Sequence changes in a minibinder against a DUF4178 domain-containing protein

Target, a DUF4178 domain-containing protein: MGLFGRSKRIVEIKKGKKKKQREGSADTKSEELRDGSIGTIEGLDFTVLGKLVYDWGGGQWEEFYLEFPDTEEHKWLSKEGTTLELLDEVESTDAPDPAELKEGAVFDFQGEKVKVNEVGKAEIVLVKGSFPWSIAEGSQVTYADCEIDRTGEILSLEKHPGAGVEVYKGNEISRRSLELY

Starting minibinder: SSYREMLNKIIAFHEARLEELLEKLRRGVSSKGAKPSKDGKGRITIKELKEMFALIKILAILYEQ

Structure prediction before any mutation:
């Protein structure tokens, strides 16, 4: 399911009311994520090196830059409401510019058919912690939230000012698989 | 240089937390035979012990950066 249709989520959210989280879920613990947090995802230890908040005009989502010490891997955890997605950056060769895509479009990428679920623009409104590249608050980012047709995997495209297209691939994860220390 | 400054802040944050947990562990040993704290905050938990091991692994990697 992933980050489908941020614009469509506005229609689902009633006027002036905040979306309520389920009672007794682990959602409150995931809301406490910040730069420097440590915990486990699917039993693997991680730390949060950095945190970004994106504002798309109808709401916000958060992205966390993670380090997994046991595998020496870096991944991104995307959080929007109760939805969590664990993403790897992948090779961006021949990725389309998200600004040139439209919702419902289909394109080929690395031998797979990819369906565009949403295209939009967002502003980075918070930058905390450490990242391998320079990221500035106030940056305007064009994005496309996509799905690989064959596997159902998430494919997220982002274009930051002055940079090439970034491509992220992964899956939604269960909130239960995320535990904080 | 900016990257290094931010990384150093994360390292310092983790070092401070590790020091807190080590002090808590040391107090638990020193208070053996003493009355337990009513709130239980004077004794390290299994989760906190796992946190200590995770912090050691994390710091080892970050020191190599």
């Amino acid at each position: 399911m992933g980050l489908f249709g941020r614009s469509k989520r506005i229609v689902e959210i009633k006027k002036g009311k905040k979306k309520k989280q389920r009672e007794g879920s682990a959602d409150t613990k995931s809301e406490e994520l910040r730069d420097g947090s440590i915990g486990t995802i699917e039993g693997l230890d991680f730390t949060v090196l950095g945190k970004l908040v994106y504002d798309w005009g109808g709401g916000q989502w958060e992205e966390f830059y993670l380090e997994f010490p046991d595998t020496e891997e870096h991944k991104w955890l995307s959080k929007e409401g109760t939805t969590l997605e664990l993403l790897d950056e992948v090779e961006s060769t021949d990725a389309p510019d998200p600004a040139e895509l439209k919702e419902g479009a289909v394109f080929d990428f690395q031998g797979e058919k990819v369906k565009v679920n949403e295209v939009g623009k967002a502003e980075i409104v918070l930058v905390k912690g450490s990242f391998p590249w320079s990221i500035a608050e106030g940056s305007q980012v064009t994005y496309a939230d996509c799905e690989i047709d064959r596997t159902g995997e998430i494919l997220s495209l982002e274009k930051h000012p002055g940079a090439g297209v970034e491509v992220y691939k992964g899956n939604e994860i269960s909130r239960r698989s995320l535990e904080l220390y | 240089s900016s990257y290094r400054e931010m990384l150093n802040k994360i390292i310092a944050f983790h070092e401070a937390r590790l020091e807190e947990l080590l002090e808590k562990l040391r107090r638990g040993v020193s208070s053996k035979g003493a009355k337990p704290s009513k709130d239980g905050k004077g004794r390290i938990t299994i989760k906190e012990l796992k946190e200590m091991f995770a912090l050691i692994k994390i710091l080892a990697i970050l020191y190599e950066q």

All structures and binding outcomes here are computed predictions, not laboratory measurements.

The first mutant changes K to L at position 47, in the binder's second helix. The starting design has no reliable pose, so K47's contacts are unknown. Is predicted binding up, down or flat?

Result: Down. The mutant cannot be placed reliably either, so contacts offer no explanation.

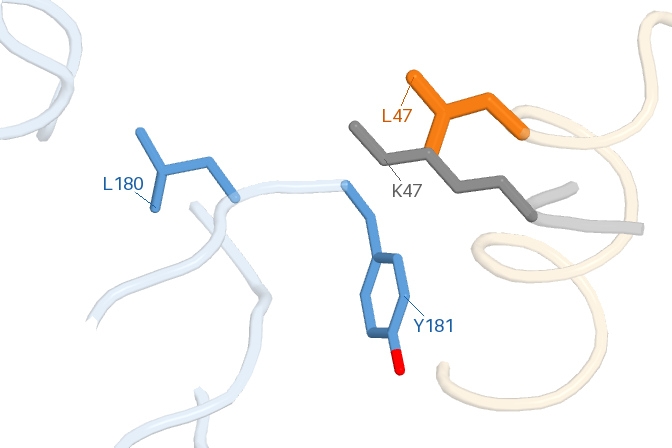
K to L at position 47 near target L180 and Y181, with the old side chain gray, the new one orange and target residues blue. Throughout, dashed lines are the polar contacts of just the one model drawn; some don't hold up in repeat predictions, and the text doesn't count them.

Binder K50, a turn further along, also has no known partners. Would swapping the running best for a mutant with K to I at position 50 improve predicted binding?

Result: No, a setback. The pose remains uncertain, and the starting design stays.

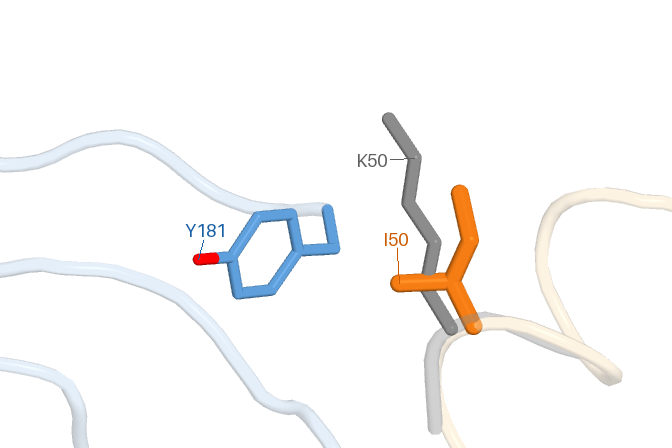
K to I at position 50 near target Y181, with the old binder laid onto the new pose.

Binder I61 lies late in the second helix, its contacts likewise unknown. Claim: I to V at position 61 makes a better predicted binder. Agree or disagree?

Result: Agree, and the change is kept. The binder now has a defined pose, with V61 against target E67 and P69. Valine, one carbon smaller, may fit there more easily.

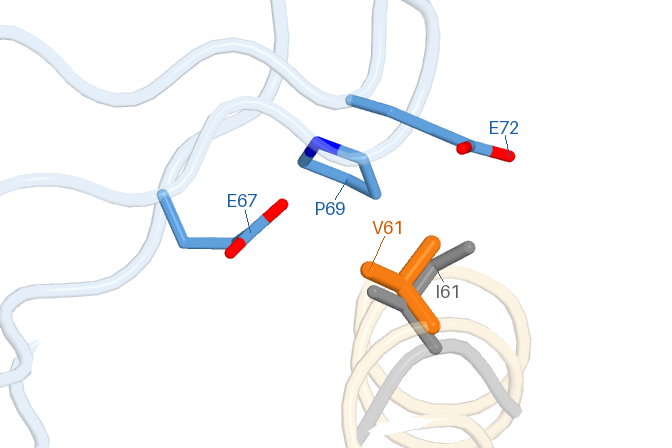
I to V at position 61, with target E67, P69 and E72.

Binder A54, in the second helix, rests against target D45 and Y181. True or false: A to F at position 54 strengthens predicted binding.

Result: False; it becomes far weaker. No dependable pose remains, suggesting that the ring is too bulky for this spot.

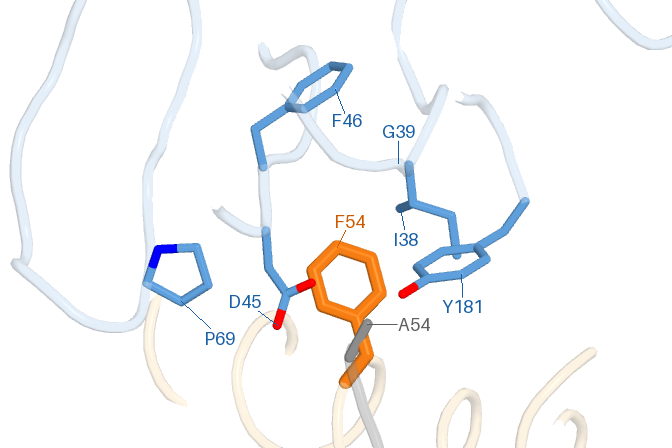
A to F at position 54, with target I38, D45, P69 and Y181 among the residues drawn.

In the first helix, binder H14 touches target G36 and hydrogen-bonds to T47. Up, down or flat: predicted binding after H to F at position 14?

Result: Down. The pose becomes uncertain. Phenylalanine keeps a ring but lacks histidine's hydrogen-bonding nitrogens, which may explain the loss.

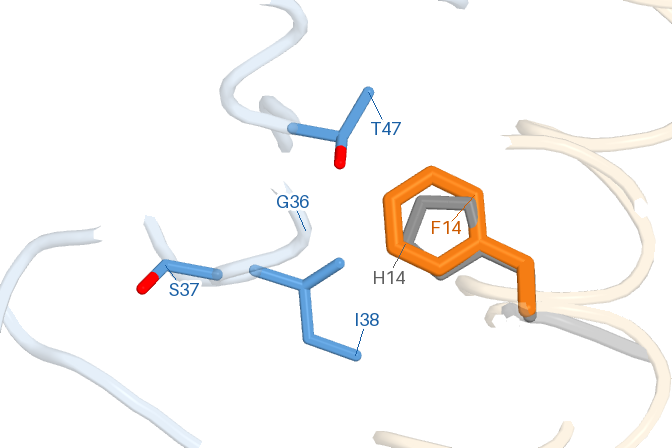
H to F at position 14, laid onto the earlier pose, with target G36, S37, I38 and T47.

Binder L7, in the first helix, only grazes target L49 and S130. Would L to V at position 7 improve on the running best?

Result: No, a predicted setback. V7 still brushes S130 but loses L49, probably because it is shorter.

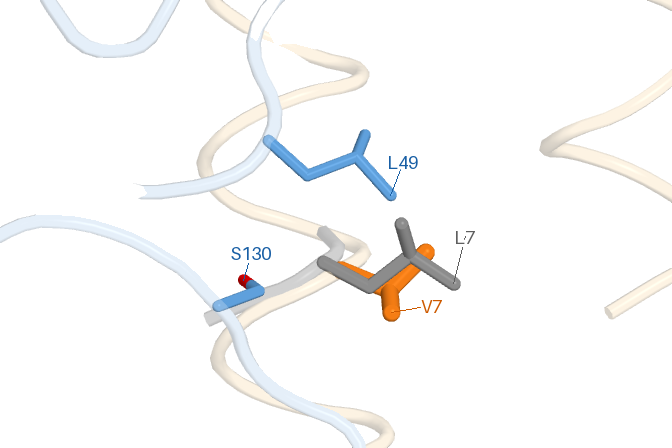
L to V at position 7, with target L49 and S130.

One turn along, binder I10 presses against target L49. Claim: the mutant with I to S at position 10 binds better. Agree or disagree?

Result: Disagree; it is predicted to bind far worse, with no reliable pose. Small, polar serine probably cannot replace the hydrophobic contact with leucine.

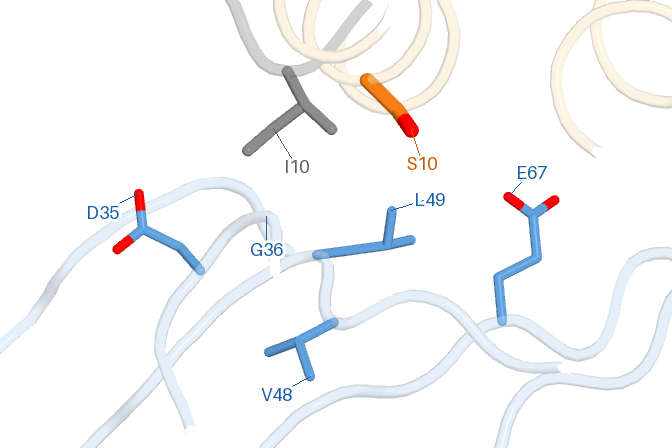
I to S at position 10, with target D35, G36, V48, L49 and E67.

Binder A54 still lies against target D45 and Y181. True or false: A to N at position 54 strengthens binding.

Result: False; computed binding is much weaker and the pose uncertain. Polar asparagine and nonpolar phenylalanine both fare badly, which points to size as the problem.

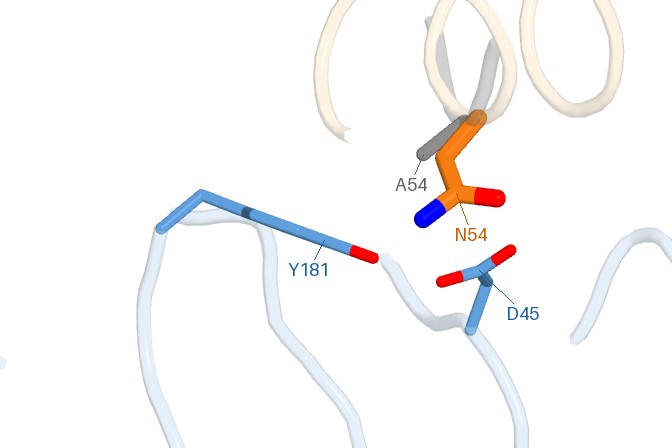
A to N at position 54, laid onto the earlier pose, with target D45 and Y181.

Binder F13, in the first helix, sits against target G36. Does M in its place, F to M at position 13, send predicted binding up, down or nowhere?

Result: Up, by a large margin, and M13 joins V61 in the running best. Methionine also touches G36. Glycine offers only backbone, which a flexible chain may cover more comfortably than a rigid ring.

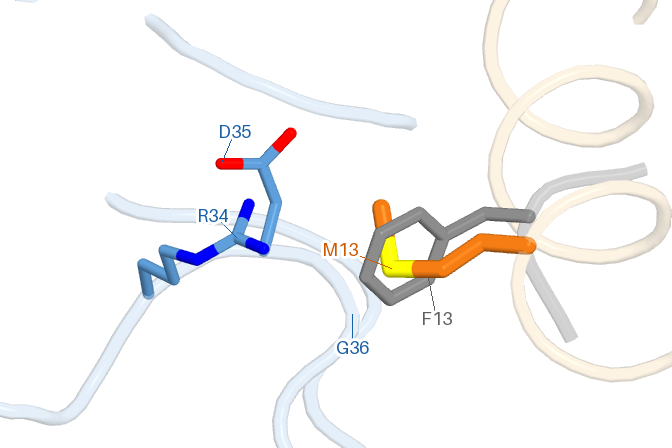
F to M at position 13, with target R34, D35 and G36.

Now beside M13, binder H14 still touches target G36 and hydrogen-bonds to T47. Would H to F at position 14 improve this running best?

Result: No, a large predicted setback. The binder takes a different pose, where F14 has no lasting target contact. The missing hydrogen bond is again a plausible cause.

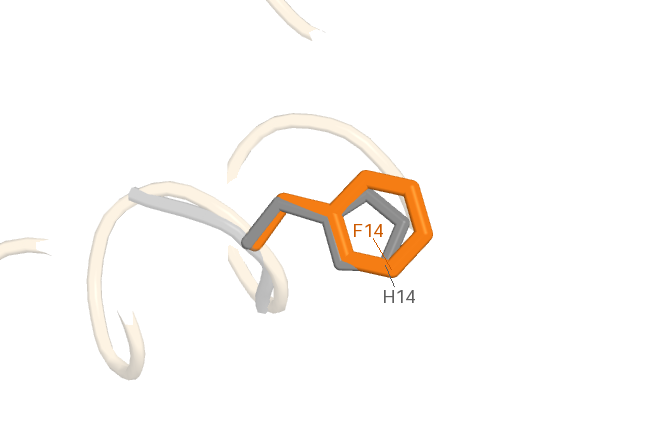
H to F at position 14, with the old binder laid onto the new pose and no target residue close enough to draw.

Claim: H to L at position 14, replacing the same partner of target G36 and T47, gives a better binder. Agree or disagree?

Result: Disagree; modelled binding is far worse. The pose shifts, leaving L14 without a steady partner. Hydrophobic bulk alone seems a poor substitute for histidine.

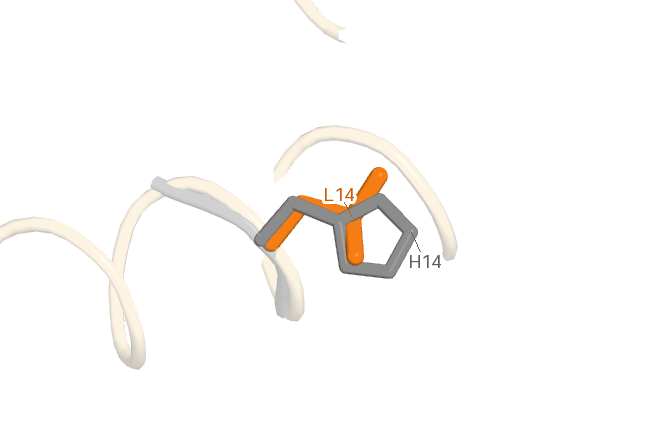
H to L at position 14, with the old binder laid onto the new pose and no target residue in range.

Binder R26, in the first helix, makes no consistent contact with the target. True or false: R to E at position 26 strengthens binding.

Result: False; predicted binding falls sharply. E26 has no regular partner either, but the backbone of binder Y3 loses its hydrogen bond to target S130. Reversing the charge may act at a distance; local contacts do not explain the drop.

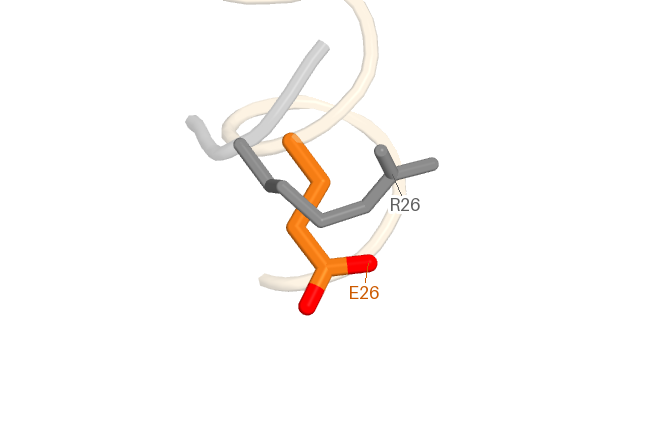
R to E at position 26, with no target residue near enough to show.

H to P at position 14 replaces the histidine that meets target G36 and T47. Is predicted binding up, down or flat?

Result: Far down. The binder sits differently, and P14 keeps no hold on the target. Proline cannot supply the hydrogen bond and may also distort the helix.

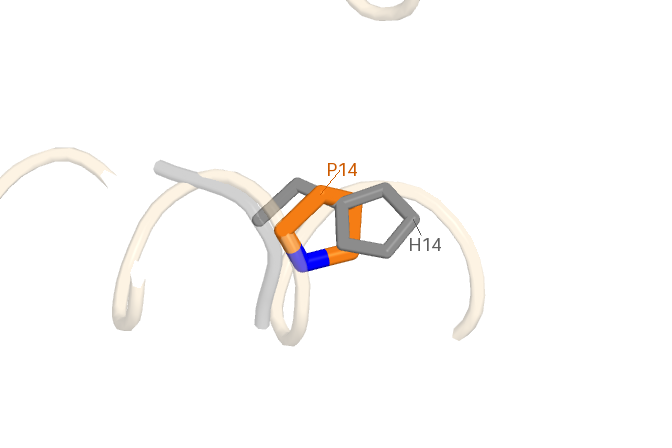
H to P at position 14, with the old binder laid onto the new pose and no target residue nearby.

Binder M6, early in the first helix, lies against target loop residues G129 and S130. Would M to E at position 6 improve on the running best?

Result: Yes, a predicted improvement, and E6 is carried forward. It keeps both contacts, although it nears the like charge of target D35. Binder Y3 leaves target P132, gaining contact with S134 and a hydrogen bond to the I135 backbone. That rearrangement may outweigh the repulsion.

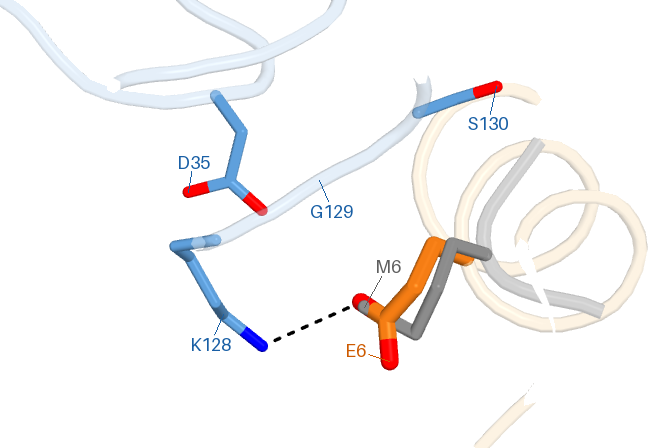
M to E at position 6, with target D35, K128, G129 and S130.

Binder H14 retains its contact with target G36 and its hydrogen bond to T47. Claim: H to D at position 14 makes a better binder. Agree or disagree?

Result: Disagree; predicted binding is far worse, with no trustworthy pose. Given that phenylalanine, leucine and proline also lose, the site appears to need histidine's shape and hydrogen bonding together.

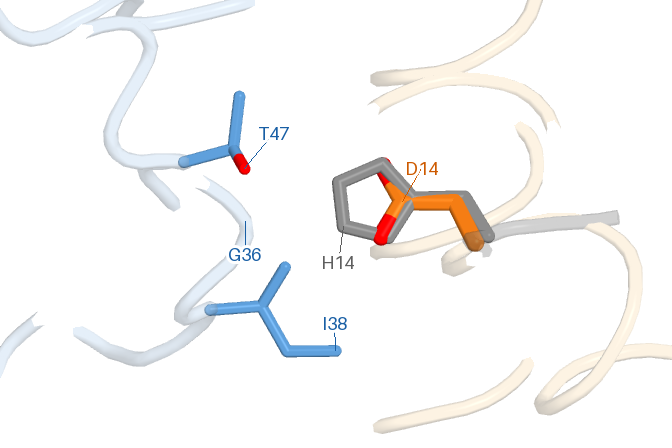
H to D at position 14, laid onto the earlier pose, with target G36, I38 and T47.

The best design overall carries E6, M13 and V61, and is predicted to bind far better than the start: SSYREELNKIIAMHEARLEELLEKLRRGVSSKGAKPSKDGKGRITIKELKEMFALIKILAVLYEQ

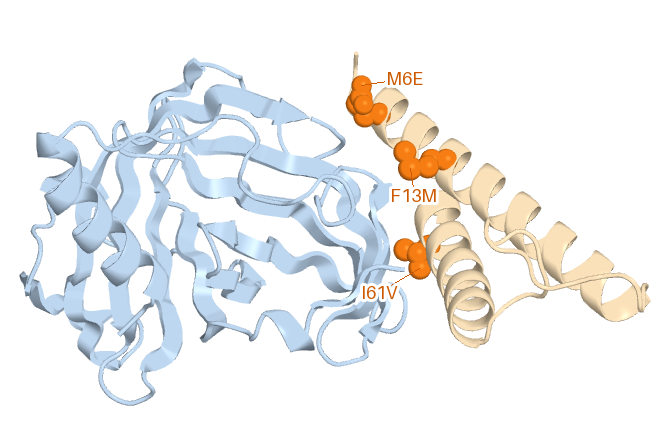
The final complex, with the target pale blue, the binder pale orange and side chains that differ from the start as orange spheres.

The predictions favor a binder that engages this target with both helices. On the first, they favor histidine at position 14 for target T47, hydrophobic isoleucine at 10 for L49, and flexible methionine at 13 over G36. Leucine beats valine at 7, glutamate suits 6, and binder Y3 hydrogen-bonds along the target loop from S130 to I135.

On the second helix, they favor small alanine at 54 against target D45 and Y181, and valine at 61 against E67 and P69. In the final model, binder K47, K50 and E51 also meet target Y181, binder L55 and I58 cover target I38, and binder K57 forms salt bridges with target D45 and D70, though none of these is varied in that pose.

The predictions argue against enlarging binder A54, putting serine at 10, replacing H14 or reversing the charge of R26, and, in the starting design, against leucine at 47 or isoleucine at 50.